The target was a GT23 domain-containing protein from [Myrmecia] bisecta, possibly a single domain of the full protein.

Target sequence: MPGQWVNLERRGLQKLWHPAPFLKQATAEVLREFQQKPAPHVAFHVRGGDKFAEDQRGKRMSTRPEHLVASFRAQYPSVQGGTCMLIGDDHKLLDQTAALVRQHLHCTVLRRGIEAGSKHEQAEFNGLPLEQRCAATHRLVVDLEVMAQAEYFVGSATSGMLFLVRSLRHAVYHKPPDTCVEASAVLS

Starting minibinder, 64 residues: NDLEFLKEVFETVESQEEVKEEFKDVDLDELEKKIEKLAEEKGSEKYRMALFILSLIKIVVYLP

Computed backbone of the complex, before any changes:
Amino acid sequence: MPGQWVNLERRGLQKLWHPAPFLKQATAEVLREFQQKPAPHVAFHVRGGDKFAEDQRGKRMSTRPEHLVASFRAQYPSVQGGTCMLIGDDHKLLDQTAALVRQHLHCTVLRRGIEAGSKHEQAEFNGLPLEQRCAATHRLVVDLEVMAQAEYFVGSATSGMLFLVRSLRHAVYHKPPDTCVEASAVLS
Amino acid sequence: NDLEFLKEVFETVESQEEVKEEFKDVDLDELEKKIEKLAEEKGSEKYRMALFILSLIKIVVYLP
Repeated sequence: MPGQWVNLERRGLQKLWHPAPFLKQATAEVLREFQQKPAPHVAFHVRGGDKFAEDQRGKRMSTRPEHLVASFRAQYPSVQGGTCMLIGDDHKLLDQTAALVRQHLHCTVLRRGIEAGSKHEQAEFNGLPLEQRCAATHRLVVDLEVMAQAEYFVGSATSGMLFLVRSLRHAVYHKPPDTCVEASAVLS
Repeated sequence: NDLEFLKEVFETVESQEEVKEEFKDVDLDELEKKIEKLAEEKGSEKYRMALFILSLIKIVVYLP
């Protein structure tokens, strides 16, 4: 059973993960900007939105900016400087994460995926006009590809998007598994 | 069970169009929340792989 589940990564991505050429070009442009800045290159996925709403309601585990940064530092205590790319859907959480990576990792900060005030319940997204939903999905594909190709990646262990990025890093880009850092969550 | 359903359908689909058809009446967000909770509680690799599958399916369903 474990082996059959693992084999699904490559086959599933081969069947279904086909970013259109314009999305590959957009990804290349973002990666070029990121990679032109000093190494090391660390991407952080900062997830807020629905996850925090559920945590407050159900006292579920959450991953705060402090835990993202602390998890990376615990895994890579000698890696600092360079450039940190922050990708997320919550303007305040991105600000907090930026302050923490500057303070503790001493990196230059790049930010992506933010439209001001855009954290949402899924129902709000589904109510958007088709053109806006399509554009948001295109940005998500680019952000996933950037996180998959970054030298280091940090995400929340409770996020479904982390496992997609982990699978892309493993099956498509052959990144060392330990460069995908799964940040711990705590009860709050 | 939901995991076996997900795995079986995922293994049989061969294109984005088949994914859209097979999952058009499935509440993917509800299913994802259920599996996320199980992954938090149990932490086994099969739940993590199920989350990979669901994330990929959701993006395929949302693409035009």

Every structure and binding outcome described here was computed, and none rests on a measured affinity.

The first variant, Q16Y, was a far poorer predicted binder than the starting design, which served as the template until a variant bettered it. Q16, in the binder's second helix, had donated a hydrogen bond to the backbone of target L16. With tyrosine there, the complex could not be modelled reliably. The variant therefore offered no contacts to compare, and the loss of that bond could not be established as the cause.

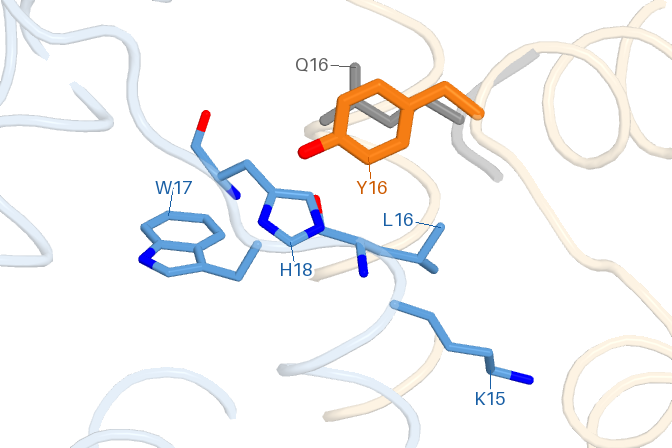
Q16Y overlaid on the template's pose near target K15, L16, W17 and H18, with the old side chain gray, the new one orange and the target's residues blue. Only one of the repeated predictions is pictured each time, with dashes for its possible hydrogen bonds; only those that persist from model to model count as bonds in the text.

Y62T also ranked far worse. Near the end of the binder's fourth helix, Y62 had hydrogen-bonded to target Q122 and rested against target F125 and T137. The threonine variant had no dependable placement on the target. Threonine retains a hydroxyl but lacks the ring and reach of tyrosine, so it probably could not cover the same surface.

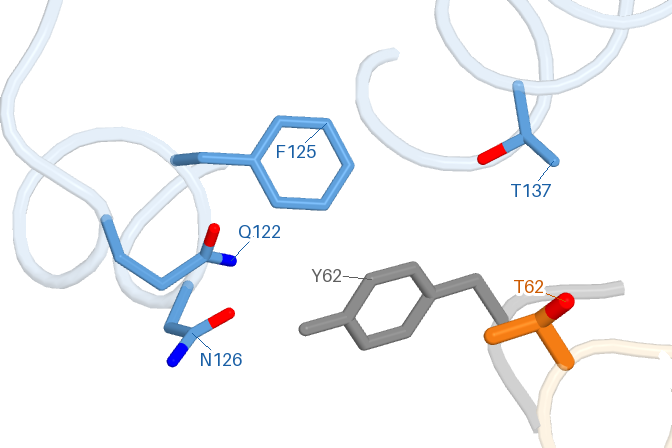
Y62T superimposed on the template's pose, with target Q122, F125, N126 and T137.

The neighbouring swap, L63Q, underperformed in silico by a wide margin. L63 lay in the binder's C-terminal tail, against target T137, and with glutamine in its place the binding mode became uncertain. An amide is costlier to remove from water than a leucine side chain, which suggested that this small contact benefited from being nonpolar.

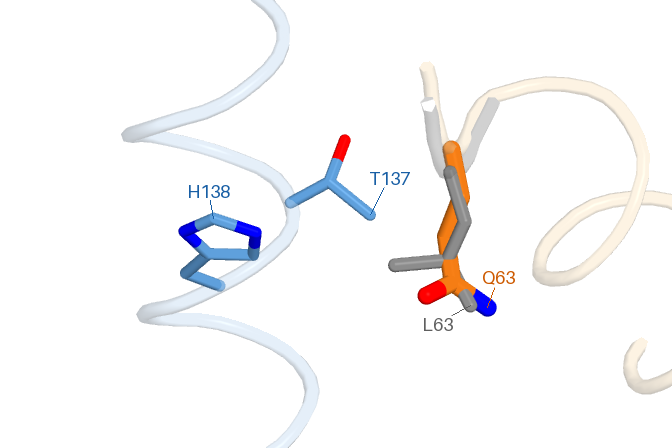
L63Q placed on the template's pose beside target T137 and H138.

S15V + M49H was expected to be a much weaker binder. S15, in the loop after the binder's first helix, had only grazed target L16, whereas M49 in the fourth helix had lain against target W5 and E9. No trustworthy complex emerged. A rigid, polar imidazole may have been a poor substitute for methionine beside the tryptophan, although the effect of the valine could not be separated out.

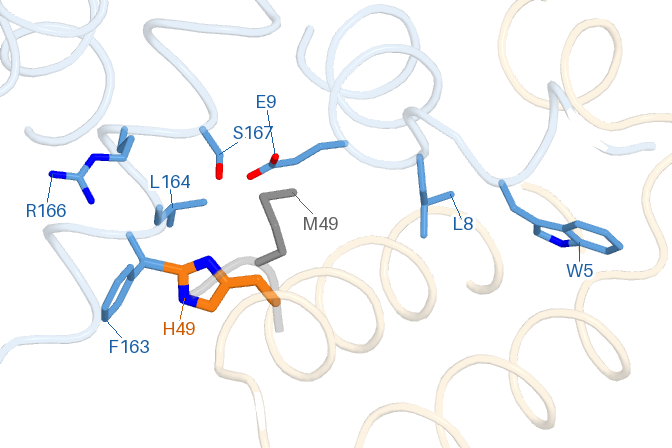
M49H with target W5, L8, E9, F163, L164, R166 and S167.

E40H + E45Y likewise ranked far below the template. E40, in the binder's third helix, had formed a salt bridge with target R60 and touched target T158, while E45 in the fourth helix had paired with target R166. The variant did not settle into a credible pose. Each swap removed a negative charge facing an arginine, so lost charge pairing was a plausible cause, but the share of each remained unknown.

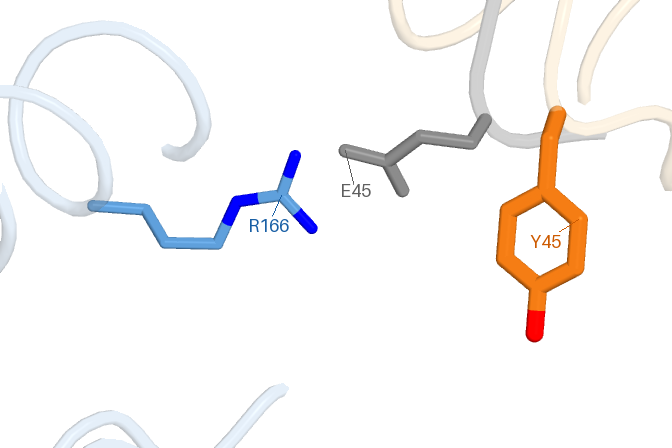
E45Y overlaid on the template's pose next to target R166.

K7F was a better predicted binder and became the template. In the binder's first helix, lysine had touched target W5, and phenylalanine reached both W5 and L8. An aromatic ring suits a tryptophan and leucine surface, and the broader nonpolar contact probably accounted for the gain. Elsewhere, binder E11 acquired a salt bridge with target R11, while binder Y62 lost its hydrogen bond to target Q122. That particular bond was evidently dispensable in this model.

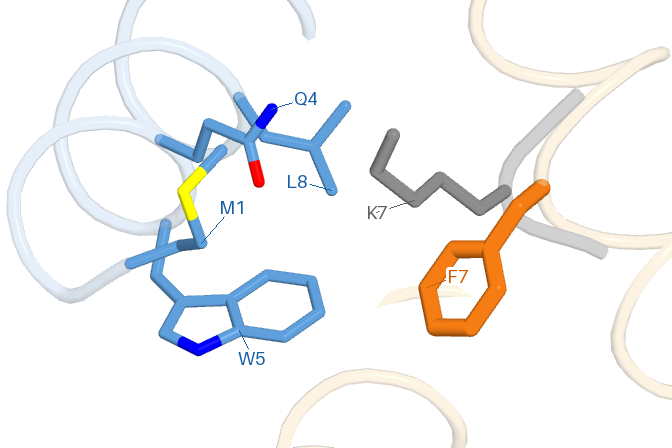
K7F with target M1, Q4, W5 and L8.

Q16R + R48S ranked worse than the new template. Binder Q16 had both touched target L16 and bonded to its backbone, but arginine merely brushed target L16 and H18. In the binder's fourth helix, R48 had leaned on target F163 and formed a salt bridge with target E182, at the price of lying near the like-charged R166. Serine kept only the F163 contact. Either lost polar interaction could have contributed, and any relief of repulsion was apparently too small to compensate.

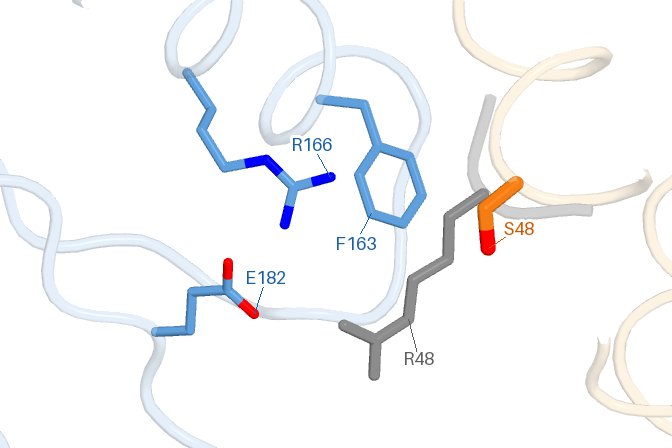
R48S with target F163, R166 and E182.

F10Y + A39V outperformed the template in silico, and both swaps were carried forward. F10, in the binder's first helix, had sat against target L8, G12 and L16. Tyrosine preserved these contacts and added a hydrogen bond to the backbone of L8. Position 39, in the third helix, had no consistent contact with the target as either alanine or valine. The new hydroxyl was thus the more visible explanation, though it was not tested alone. Binder L51 also gained contact with target G160, and binder R48 lost both its salt bridge to target E182 and its proximity to target R166.

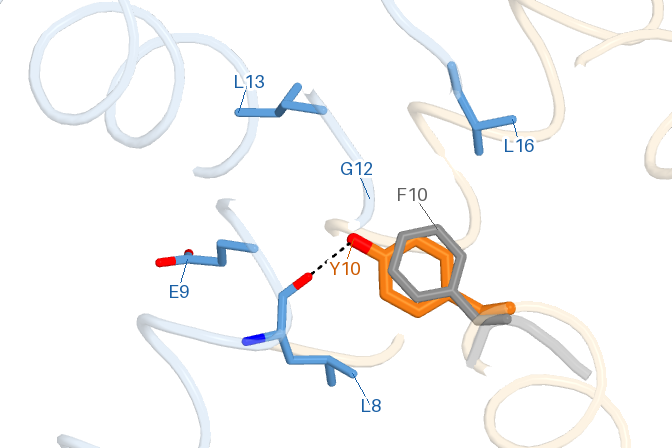
F10Y with target L8, E9, G12, L13 and L16.

K46Y + F52S was a far poorer predicted binder. Both positions lay in the binder's fourth helix, where K46 had touched target W5 and F52 had nestled among target E9, L13, F163, L164 and S167. The variant could not be positioned with any certainty. Serine would leave most of that largely hydrophobic pocket empty, making it the likelier cause, but the tyrosine at 46 may also have played a part.

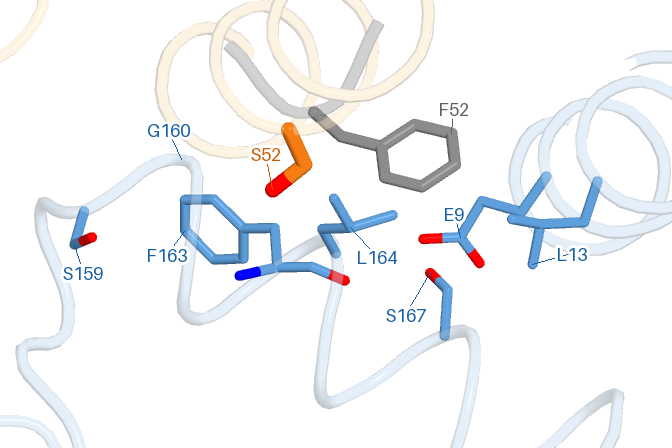
F52S superimposed on the template's pose, with target E9, L13, S159, G160, F163, L164 and S167.

Q16Y + R48K ranked about level with the template and was not retained. Binder Y16 was modelled with a hydrogen bond to the backbone of target L16, as glutamine had been, and it also lay against that residue. Binder K48 kept the contact with target F163 and restored the salt bridge to target E182, again close to the positive R166. Tyrosine at 16 was therefore tolerated here despite its earlier showing alone. The contacts did not explain the difference, but the effect of a swap can depend on the sequence around it.

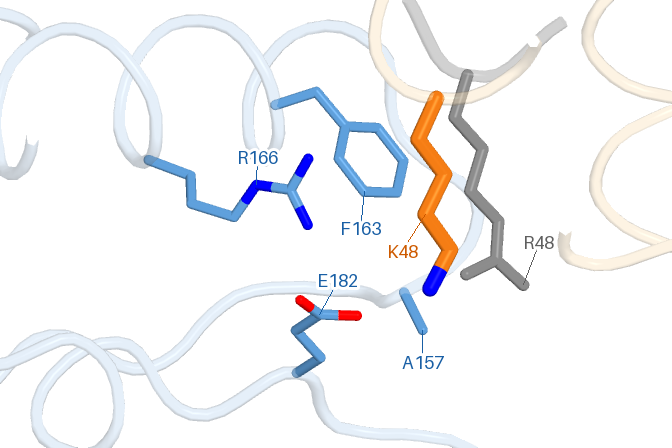
R48K with target A157, F163, R166 and E182.

R48K + S55M was expected to be a stronger binder and became the next template. Binder K48 again added the salt bridge to target E182, and the proximity to R166, to its contact with F163. Further along the fourth helix, S55 had touched target G160 and L164, and methionine extended this to M161. A long, flexible, nonpolar side chain plausibly filled that space better than serine, even though binder M49 lost a contact with target L8. Since R48K had brought no net gain in the previous variant, methionine was the likelier source of the improvement, although the different partner swaps left this unproven.

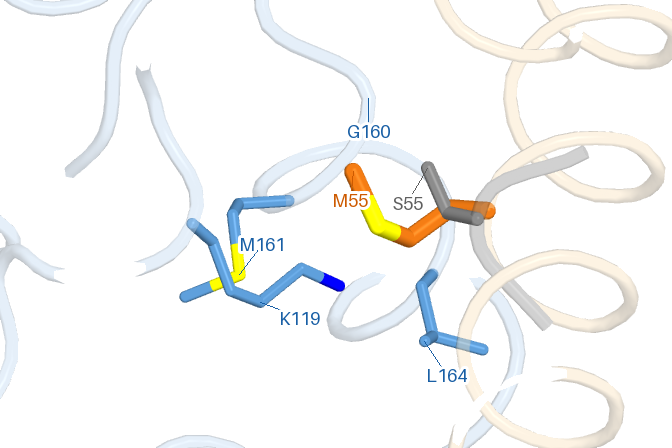
S55M with target K119, G160, M161 and L164.

T12E + F52M ranked far worse. T12, in the binder's first helix, had made no lasting contact with the target, while F52 had still occupied the pocket lined by target E9, L13, F163, L164 and S167. The modelling gave no reliable arrangement for the pair of proteins. Together with the serine variant, this suggested that the pocket favored the size and flat shape of phenylalanine, and that hydrophobicity alone might not suffice. In both cases, however, a second swap accompanied the change.

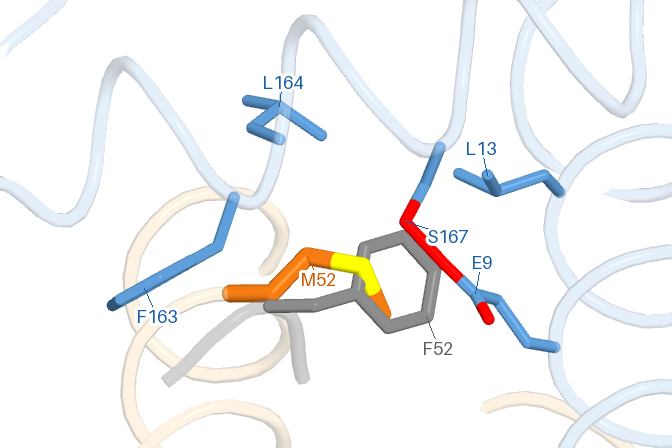
F52M with target E9, L13, F163, L164 and S167.

E32A + K48R underperformed heavily in silico. Position 32, in the binder's third helix, did not steadily engage the target before or after the swap. Returning binder position 48 to arginine preserved the contact with target F163 but removed the salt bridge to E182 and the nearness to R166. Lysine may have been better placed to reach the glutamate. Yet an earlier template had improved while losing that same bridge, so the contacts did not fully explain so large a drop.

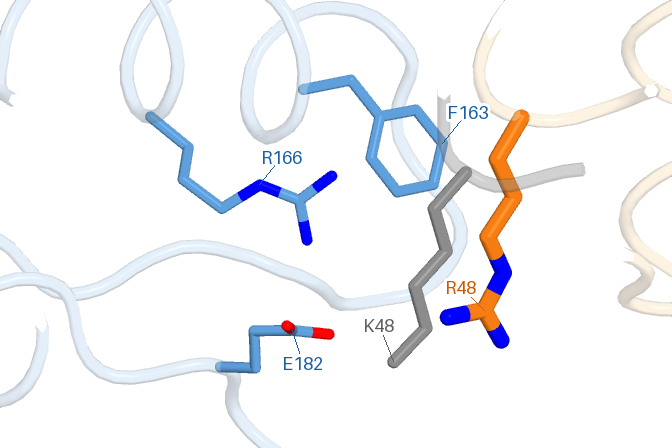
K48R with target F163, R166 and E182.

E32M + K48I was also predicted to be a much weaker binder, and its placement on the target was unresolved. Isoleucine could in principle have rested on target F163, as binder K48 had, but could not have paired with target E182. This variant also shared the loss of binder E32 with the previous one. Although that glutamate lacked a regular partner on the target, it might have supported the binder's own helix or charge balance, so neither result could be assigned to position 48 alone.

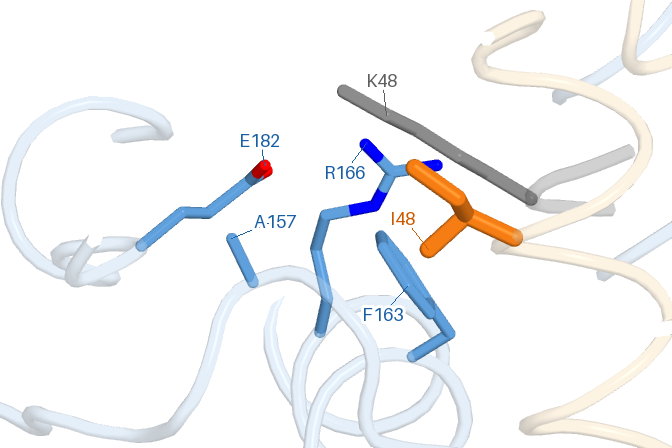
K48I overlaid on the template's pose, with target A157, F163, R166 and E182.

S44D + M49I was a better predicted binder, and both swaps were kept. Position 44, in the loop before the binder's fourth helix, stayed out of steady contact with the target, and I49 touched target W5 and E9 just as methionine had. The new contacts arose elsewhere: binder Y10 gained hydrogen bonds to the backbone of target E9 and G12, and binder E11 regained its salt bridge with target R11. Aspartate may have capped the start of the fourth helix, or the less flexible isoleucine may have helped seat the first helix, but the two effects were not distinguished.

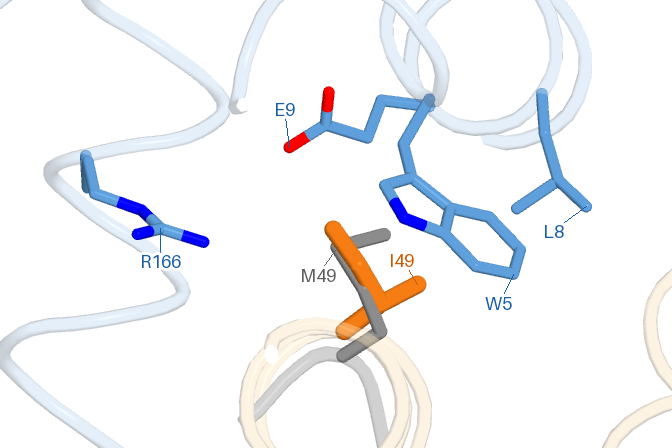
M49I with target W5, L8, E9 and R166.

This last variant was the best design overall. It carried K7F + F10Y + A39V + S44D + R48K + M49I + S55M, ranked far better than the starting design, and had a confidently predicted interface.

Final sequence: NDLEFLFEVYETVESQEEVKEEFKDVDLDELEKKIEKLVEEKGDEKYKIALFILMLIKIVVYLP

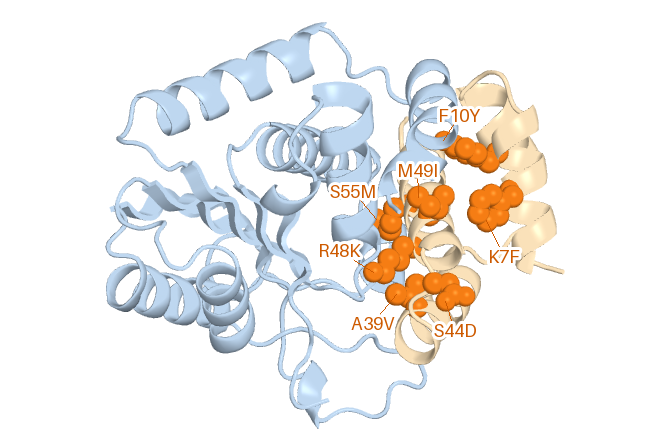
The final complex, with the target pale blue, the binder pale orange and the side chains that differ from the start shown as orange spheres.

Taken together, the predictions favored a binder whose fourth helix presented a hydrophobic face to this target. At its centre, binder F52 filled the pocket around target L13, F163 and L164, with methionine at 55 reaching target M161 and a nonpolar residue at 49 beside target W5. Binder L51, L56 and I59 continued that face but were never varied. In the first helix, the predictions favored aromatic residues: phenylalanine at 7 near target L8, and tyrosine at 10, whose hydroxyl could bond to the target backbone. At the C-terminal end, they favored keeping Y62 by target Q122 and L63 against target T137.

Around this core, the preferred arrangement placed binder E11 opposite target R11, binder E45 opposite target R166 and a lysine at 48 between target F163 and E182, with Q16 retained against the backbone of target L16. The changes to avoid were smaller or more polar residues at binder positions 62 and 63 and, with less certainty because they came in pairs, replacement of F52, histidine at 49, arginine at 16, loss of the positive charge at 48, and removal of the glutamates at 32, 40 and 45.